The target is a bacterial thiamine pyrophosphate enzyme N-terminal TPP-binding domain-containing protein.

Target sequence: MEAAAFWQMLKQRGLTFFAGVPDSTFRAAYDVMLSDPEIRYIPAVREDVALGVASAAYFVGRRGGVIMQNSGLGNLINPLTSFSLMYHIPLLLIIGWRGYGGPPNDAPEHWIMGEKTPAFLDLLDIPYVILEPEDSASVLDSLLETIDAKSIPGALLVRAGVMT

Starting minibinder sequence: MRLRLATLDQLIEVIKRFARNNSGELSRLDPDSPEGMAQIVAYHFEEFGFFPLYVDEDDEDDIIVPR

All structures and binding effects described here are predicted by computation, and none has been measured.

Trial 1 changes the binder from D to N at position 32, a loop site that only grazes the target's V60. Predicted binding is essentially unchanged, so the starting design remains the running best. N32 grazes the same valine. The edit removes a negative charge while preserving shape, which suggests that this charge matters little at the edge of the interface.

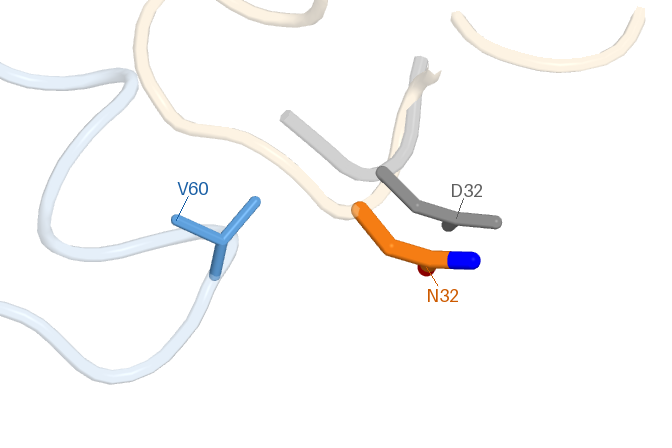
D to N at position 32 beside target V60, with the old side chain in gray, the new one in orange and the target in blue. In every panel, a dashed line is a polar contact in that particular model; some don't hold up in repeat predictions, and the text doesn't count them.

Trial 2 tests I to L at position 12, in the binder's first helix, where isoleucine rests against the target's F59. The edit is computed to be neutral and is not kept. Leucine meets the same ring, so this hydrophobic contact appears to accept either branching pattern.

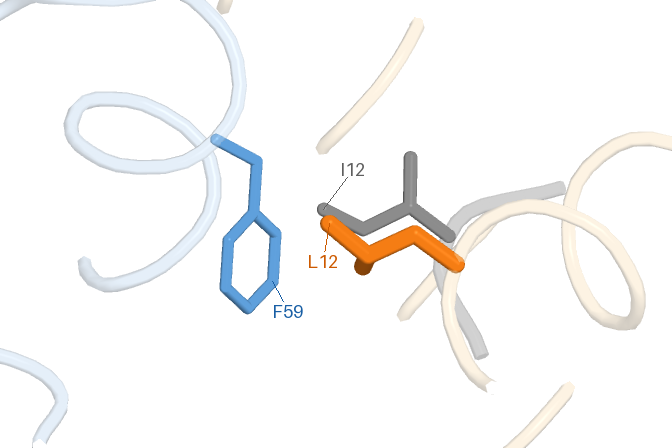
I to L at position 12, with target F59.

Trial 3 combines A to I at position 38 with F to H at position 50. A38, in the binder's second helix, lies against the target's F17 and V53, while the loop residue F50 brushes the target's N78 and S82. The pair makes little difference to predicted binding, and the running best stands. I38 contacts target F17, I42 and A56, H50 has no lasting partner, and binder V41 shifts from target G52 to A56. The edits may each be harmless, or their effects may cancel.

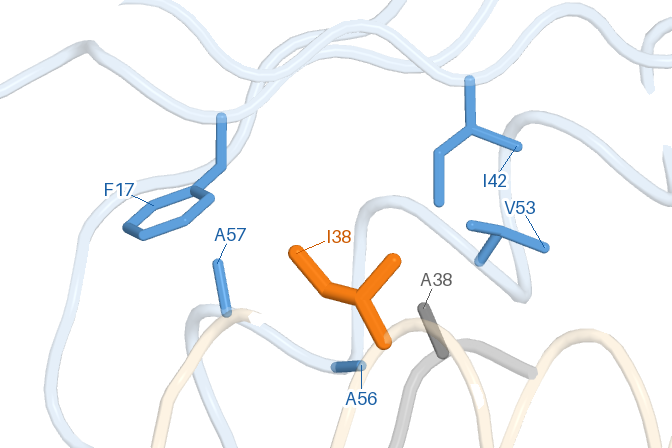
A to I at position 38, with target F17, I42, V53, A56 and A57.

Trial 4 makes two loop edits, S to Y at position 33 and F to M at position 51. S33 lightly touches the target's V60, and F51 sits against its G52 and F83. Together the edits are predicted to impair binding, and both are dropped. The variant cannot be placed reliably on the target, so its contacts are unknown. The added bulk at 33 or the loss of the ring at 51 could be responsible.

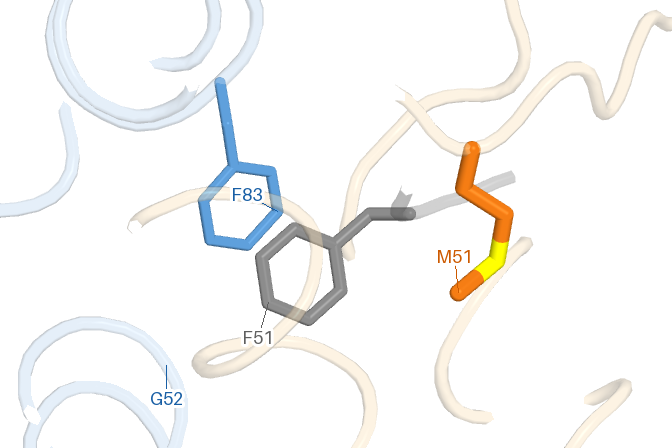
F to M at position 51, overlaid on the earlier design's pose, with target G52 and F83.

Trial 5 changes L to A at position 53, a loop residue in marginal contact with the target's Y87. This edit is predicted to improve binding, and the variant becomes the running best. A53 forms a backbone hydrogen bond to Y87, and binder F50 gains contact with target G52. Since the bond uses the main chain, the smaller side chain probably helps indirectly, by letting the loop settle against the target.

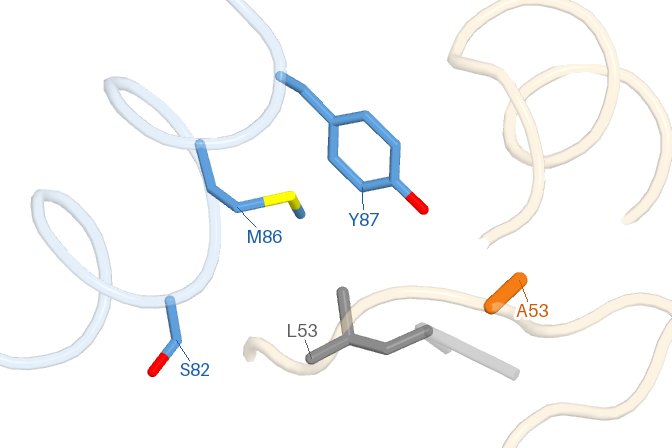
L to A at position 53, with target S82, M86 and Y87.

Trial 6 tests A to G at position 38, removing the methyl group that meets the target's F17 and V53. The change is computed to be favorable and joins A53 in the running best. G38 only skims target V53 and A56, while binder P34 gains target A57 and binder F50 loses target G52. Glycine usually costs a helix some stability, but here it may let the helix seat differently. Isoleucine is tolerated in the paired edit of trial 3, so a simple lack of room is unlikely to be the whole explanation.

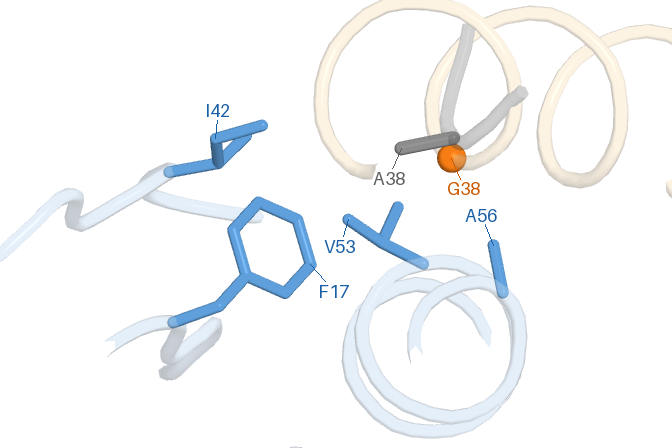
A to G at position 38, with target F17, I42, V53 and A56.

Trial 7 changes M to E at position 37, where the second helix presses methionine against the target's A56, F59 and V60. The edit is predicted to impair binding severely and is discarded. No dependable bound arrangement emerges. A likely reason is that glutamate must shed water to occupy this nonpolar patch, which offers its charge little in return.

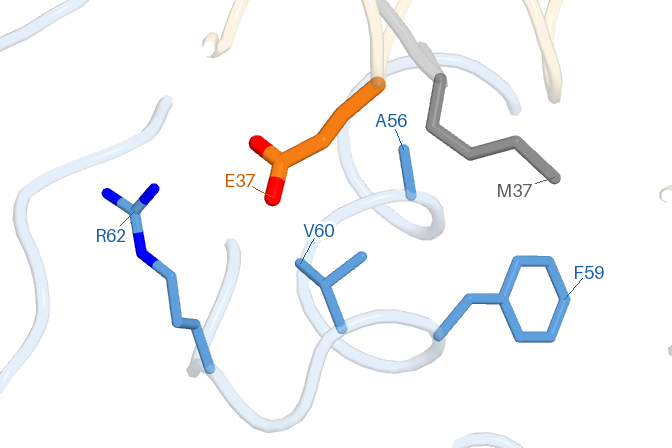
M to E at position 37, with target A56, F59, V60 and R62.

Trial 8 tests F to L at position 50. In the running best, this loop phenylalanine lies against the target's D48 and P79. Computed binding stays about level, so F50 is retained. Leucine contacts target G52, P79 and F83. Binder F45 moves from target G52 and F83 to D48 and V49, and binder E35 loses target F17. The side chains at 45 and 50 seem to trade partners, covering much the same surface between them.

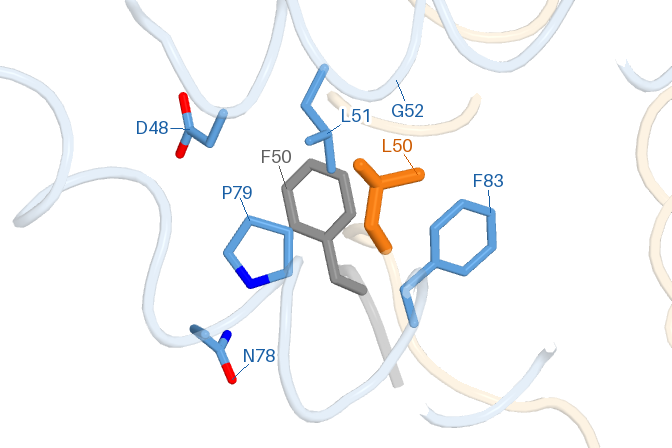
F to L at position 50, with target D48, L51, G52, N78, P79 and F83.

Trial 9 changes F to S at position 50, again replacing the ring that meets target D48 and P79. The result is computed to be unfavorable, and the running best is unchanged. Serine makes no persistent contact. Binder F45 shifts as in trial 8 and binder F51 picks up target F83, but the backbone hydrogen bond from binder A6 to target Y87 disappears. The comparison with leucine suggests that a small polar side chain cannot supply the packing this version of the loop uses.

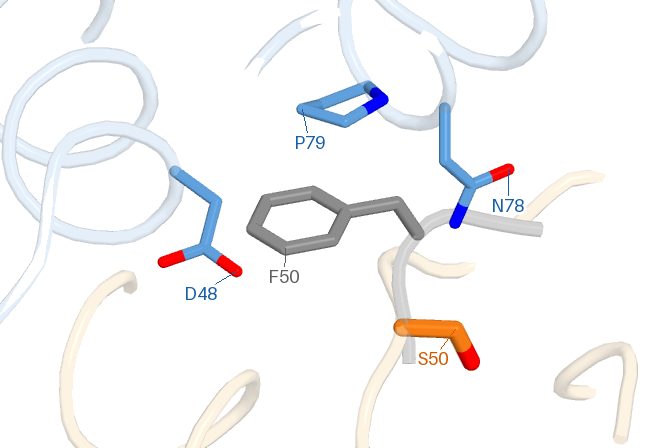
F to S at position 50, with target D48, N78 and P79.

Trial 10 tests G to R at position 38, where glycine just reaches the target's V53 and A56. The edit is computed to be strongly unfavorable, so G38 stays. The model finds no trustworthy placement for the variant. Glycine, alanine and isoleucine are all accommodated here, which suggests that arginine's length and charge are a poor match for this largely nonpolar site.

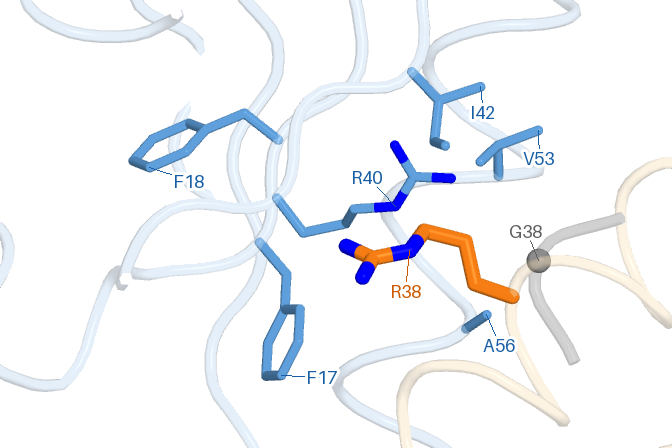
G to R at position 38, with target F17, F18, R40, I42, V53 and A56.

Trial 11 pairs I to F at position 15 with F to N at position 51. I15, in the first helix, has no consistent target contact, and F51 by now only brushes the target's S82. The pair is predicted to improve binding, and both edits enter the running best. F15 reaches target F59 and F83, N51 has no stable partner, and binder F50 gains target N78. The new cluster of aromatic rings is a plausible source of the gain, although the trial does not separate the two edits.

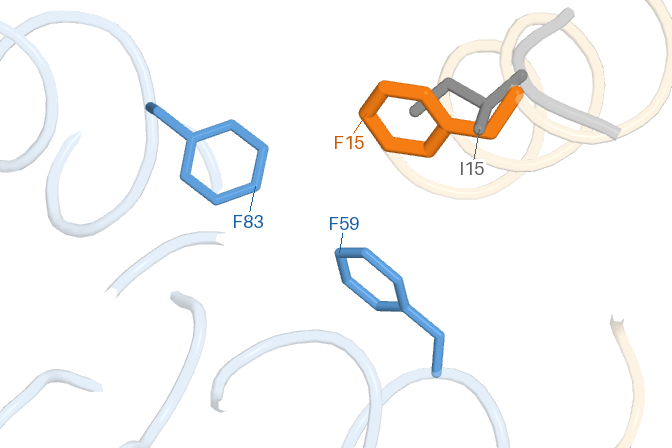
I to F at position 15, with target F59 and F83.

Trial 12 makes two edits in the second helix, M to R at position 37 and A to R at position 42. M37 rests on the target's A56 and F59, and A42 grazes its V49 and V53. The combination is predicted to impair binding greatly and is set aside. R37 keeps methionine's partners and R42 lies against both valines, but binder F15 loses target F83 and binder E35 loses target F17. Contact alone does not make a good fit: positive charges probably sit poorly on these nonpolar surfaces, though either arginine could account for most of the cost.

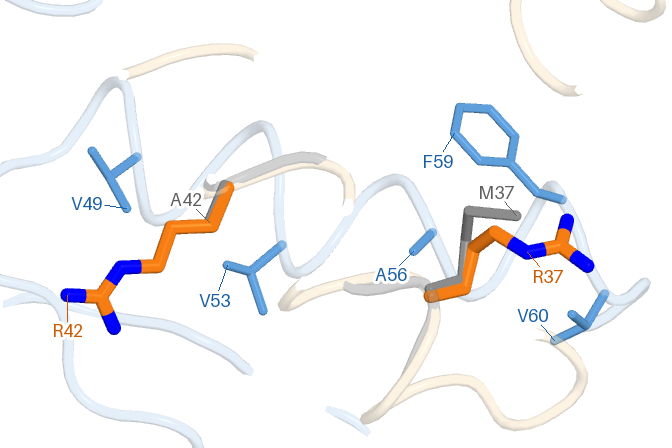
M to R at position 37 and A to R at position 42, with target V49, V53, A56, F59 and V60.

Trial 13 changes Y to R at position 43, a second-helix site with no sustained target contact. Predicted binding hardly moves, and the edit is not carried forward. R43 also stays clear of the target. Its charge can presumably remain in water, which would explain why this helix tolerates arginine here.

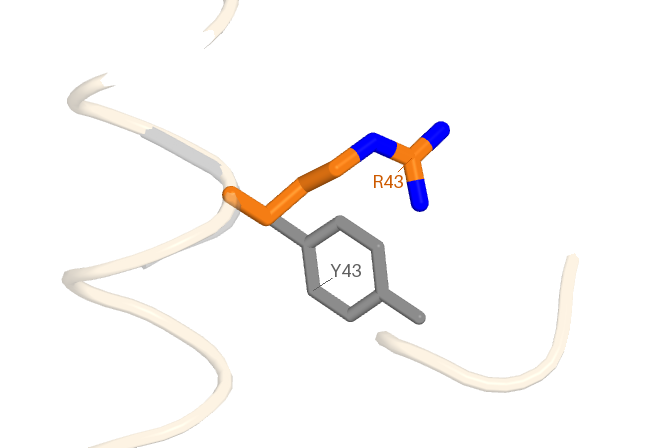
Y to R at position 43, with no target residue near enough to be drawn.

Trial 14 tests A to M at position 6, a loop residue whose backbone forms a hydrogen bond to the target's Y87. Methionine is computed to be unfavorable, and alanine is retained. Binder M6 and L5 now lean against Y87, but the hydrogen bond is gone and binder L8 loses its contact with that tyrosine. The new packing apparently fails to repay the interactions it displaces.

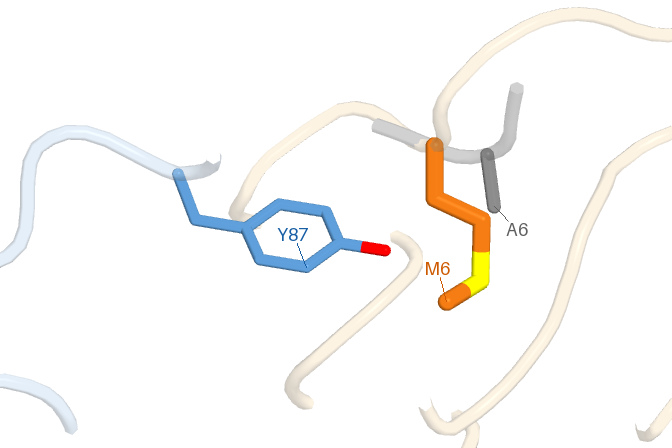
A to M at position 6, with target Y87.

Trial 15 changes D to K at position 32, where the loop aspartate lightly touches target V60. The charge reversal is computed to have no appreciable effect, leaving the running best in place. K32 makes the same glancing contact. With negative, neutral and positive residues faring alike, this position appears to contribute little to the interface.

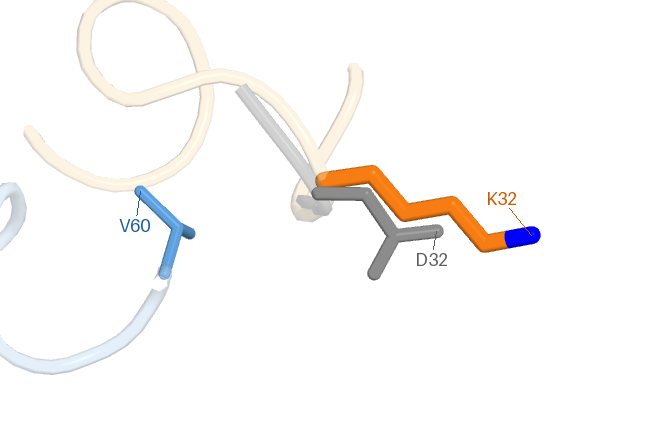
D to K at position 32, with target V60.

Trial 16 combines F to A at position 15 with F to W at position 45. F15 contacts the target's F59 and F83, and F45, in the second helix, contacts its G52 and F83. These edits are predicted to impair binding sharply, and neither is kept. A15 no longer holds a target contact, W45 retains only F83, and binder F50 loses target N78. Removing the ring at 15 is a plausible cause, consistent with trial 11, but the bulkier tryptophan may also contribute.

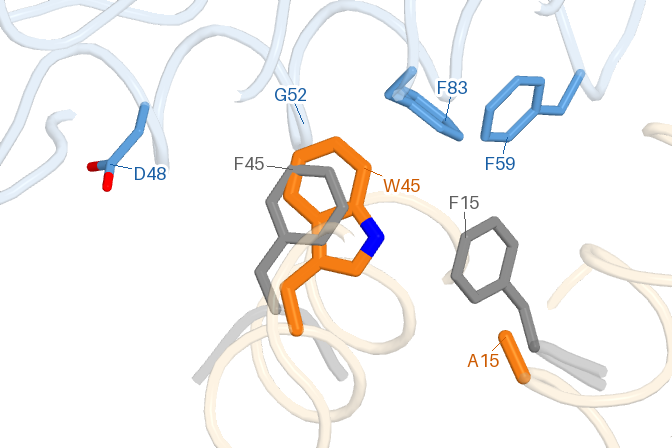
F to A at position 15 and F to W at position 45, with target D48, G52, F59 and F83.

The best design overall is the variant from trial 11. It carries I to F at position 15, A to G at position 38, F to N at position 51 and L to A at position 53, which together are predicted to improve binding greatly over the start.

Final sequence: MRLRLATLDQLIEVFKRFARNNSGELSRLDPDSPEGMGQIVAYHFEEFGFNPAYVDEDDEDDIIVPR

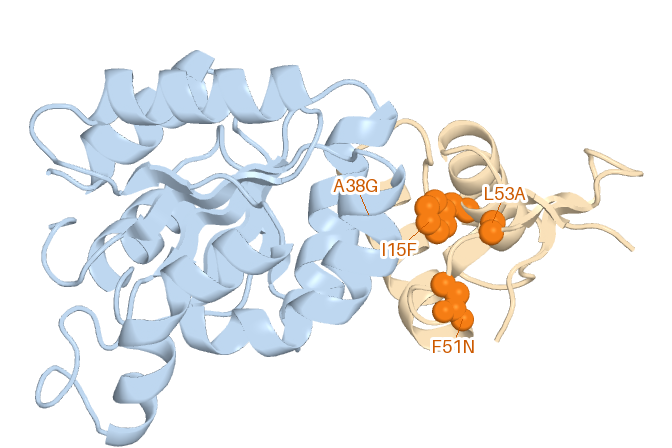
The whole final complex, with the target in pale blue, the binder in pale orange and the side chains that differ from the start as orange spheres.

The predictions favor a binder that covers the target's F59, F83 and Y87 with hydrophobic side chains. In the confidently modelled final interface, the binder's first helix does this with aliphatic L8, L11 and I12 and aromatic F15. Its second helix adds nonpolar M37, V41 and F45 across target G52, A56, F59 and F83. At the start of that helix, binder P34 meets target F17, A57 and V60, and binder E35 supplies the negative charge for a salt bridge to target R40. Glycine is the most favorable residue tried at binder position 38.

Outside the helices, the predictions favor alanine at binder positions 6 and 53, where the backbone forms hydrogen bonds to target Y87, with binder L5 and P52 covering the neighboring target M86. Binder position 50 is best served by a sizable hydrophobic residue, phenylalanine or leucine, near target P79.

The predictions argue against charged residues at binder positions 37 and 38, serine at 50 and methionine at 6. Arginine at 42, alanine at 15, tryptophan at 45, tyrosine at 33 and methionine at 51 are also suspect, though each appears only in a paired edit. Changes of charge are tolerated at binder positions 32 and 43, which lie at or beyond the edge of the interface.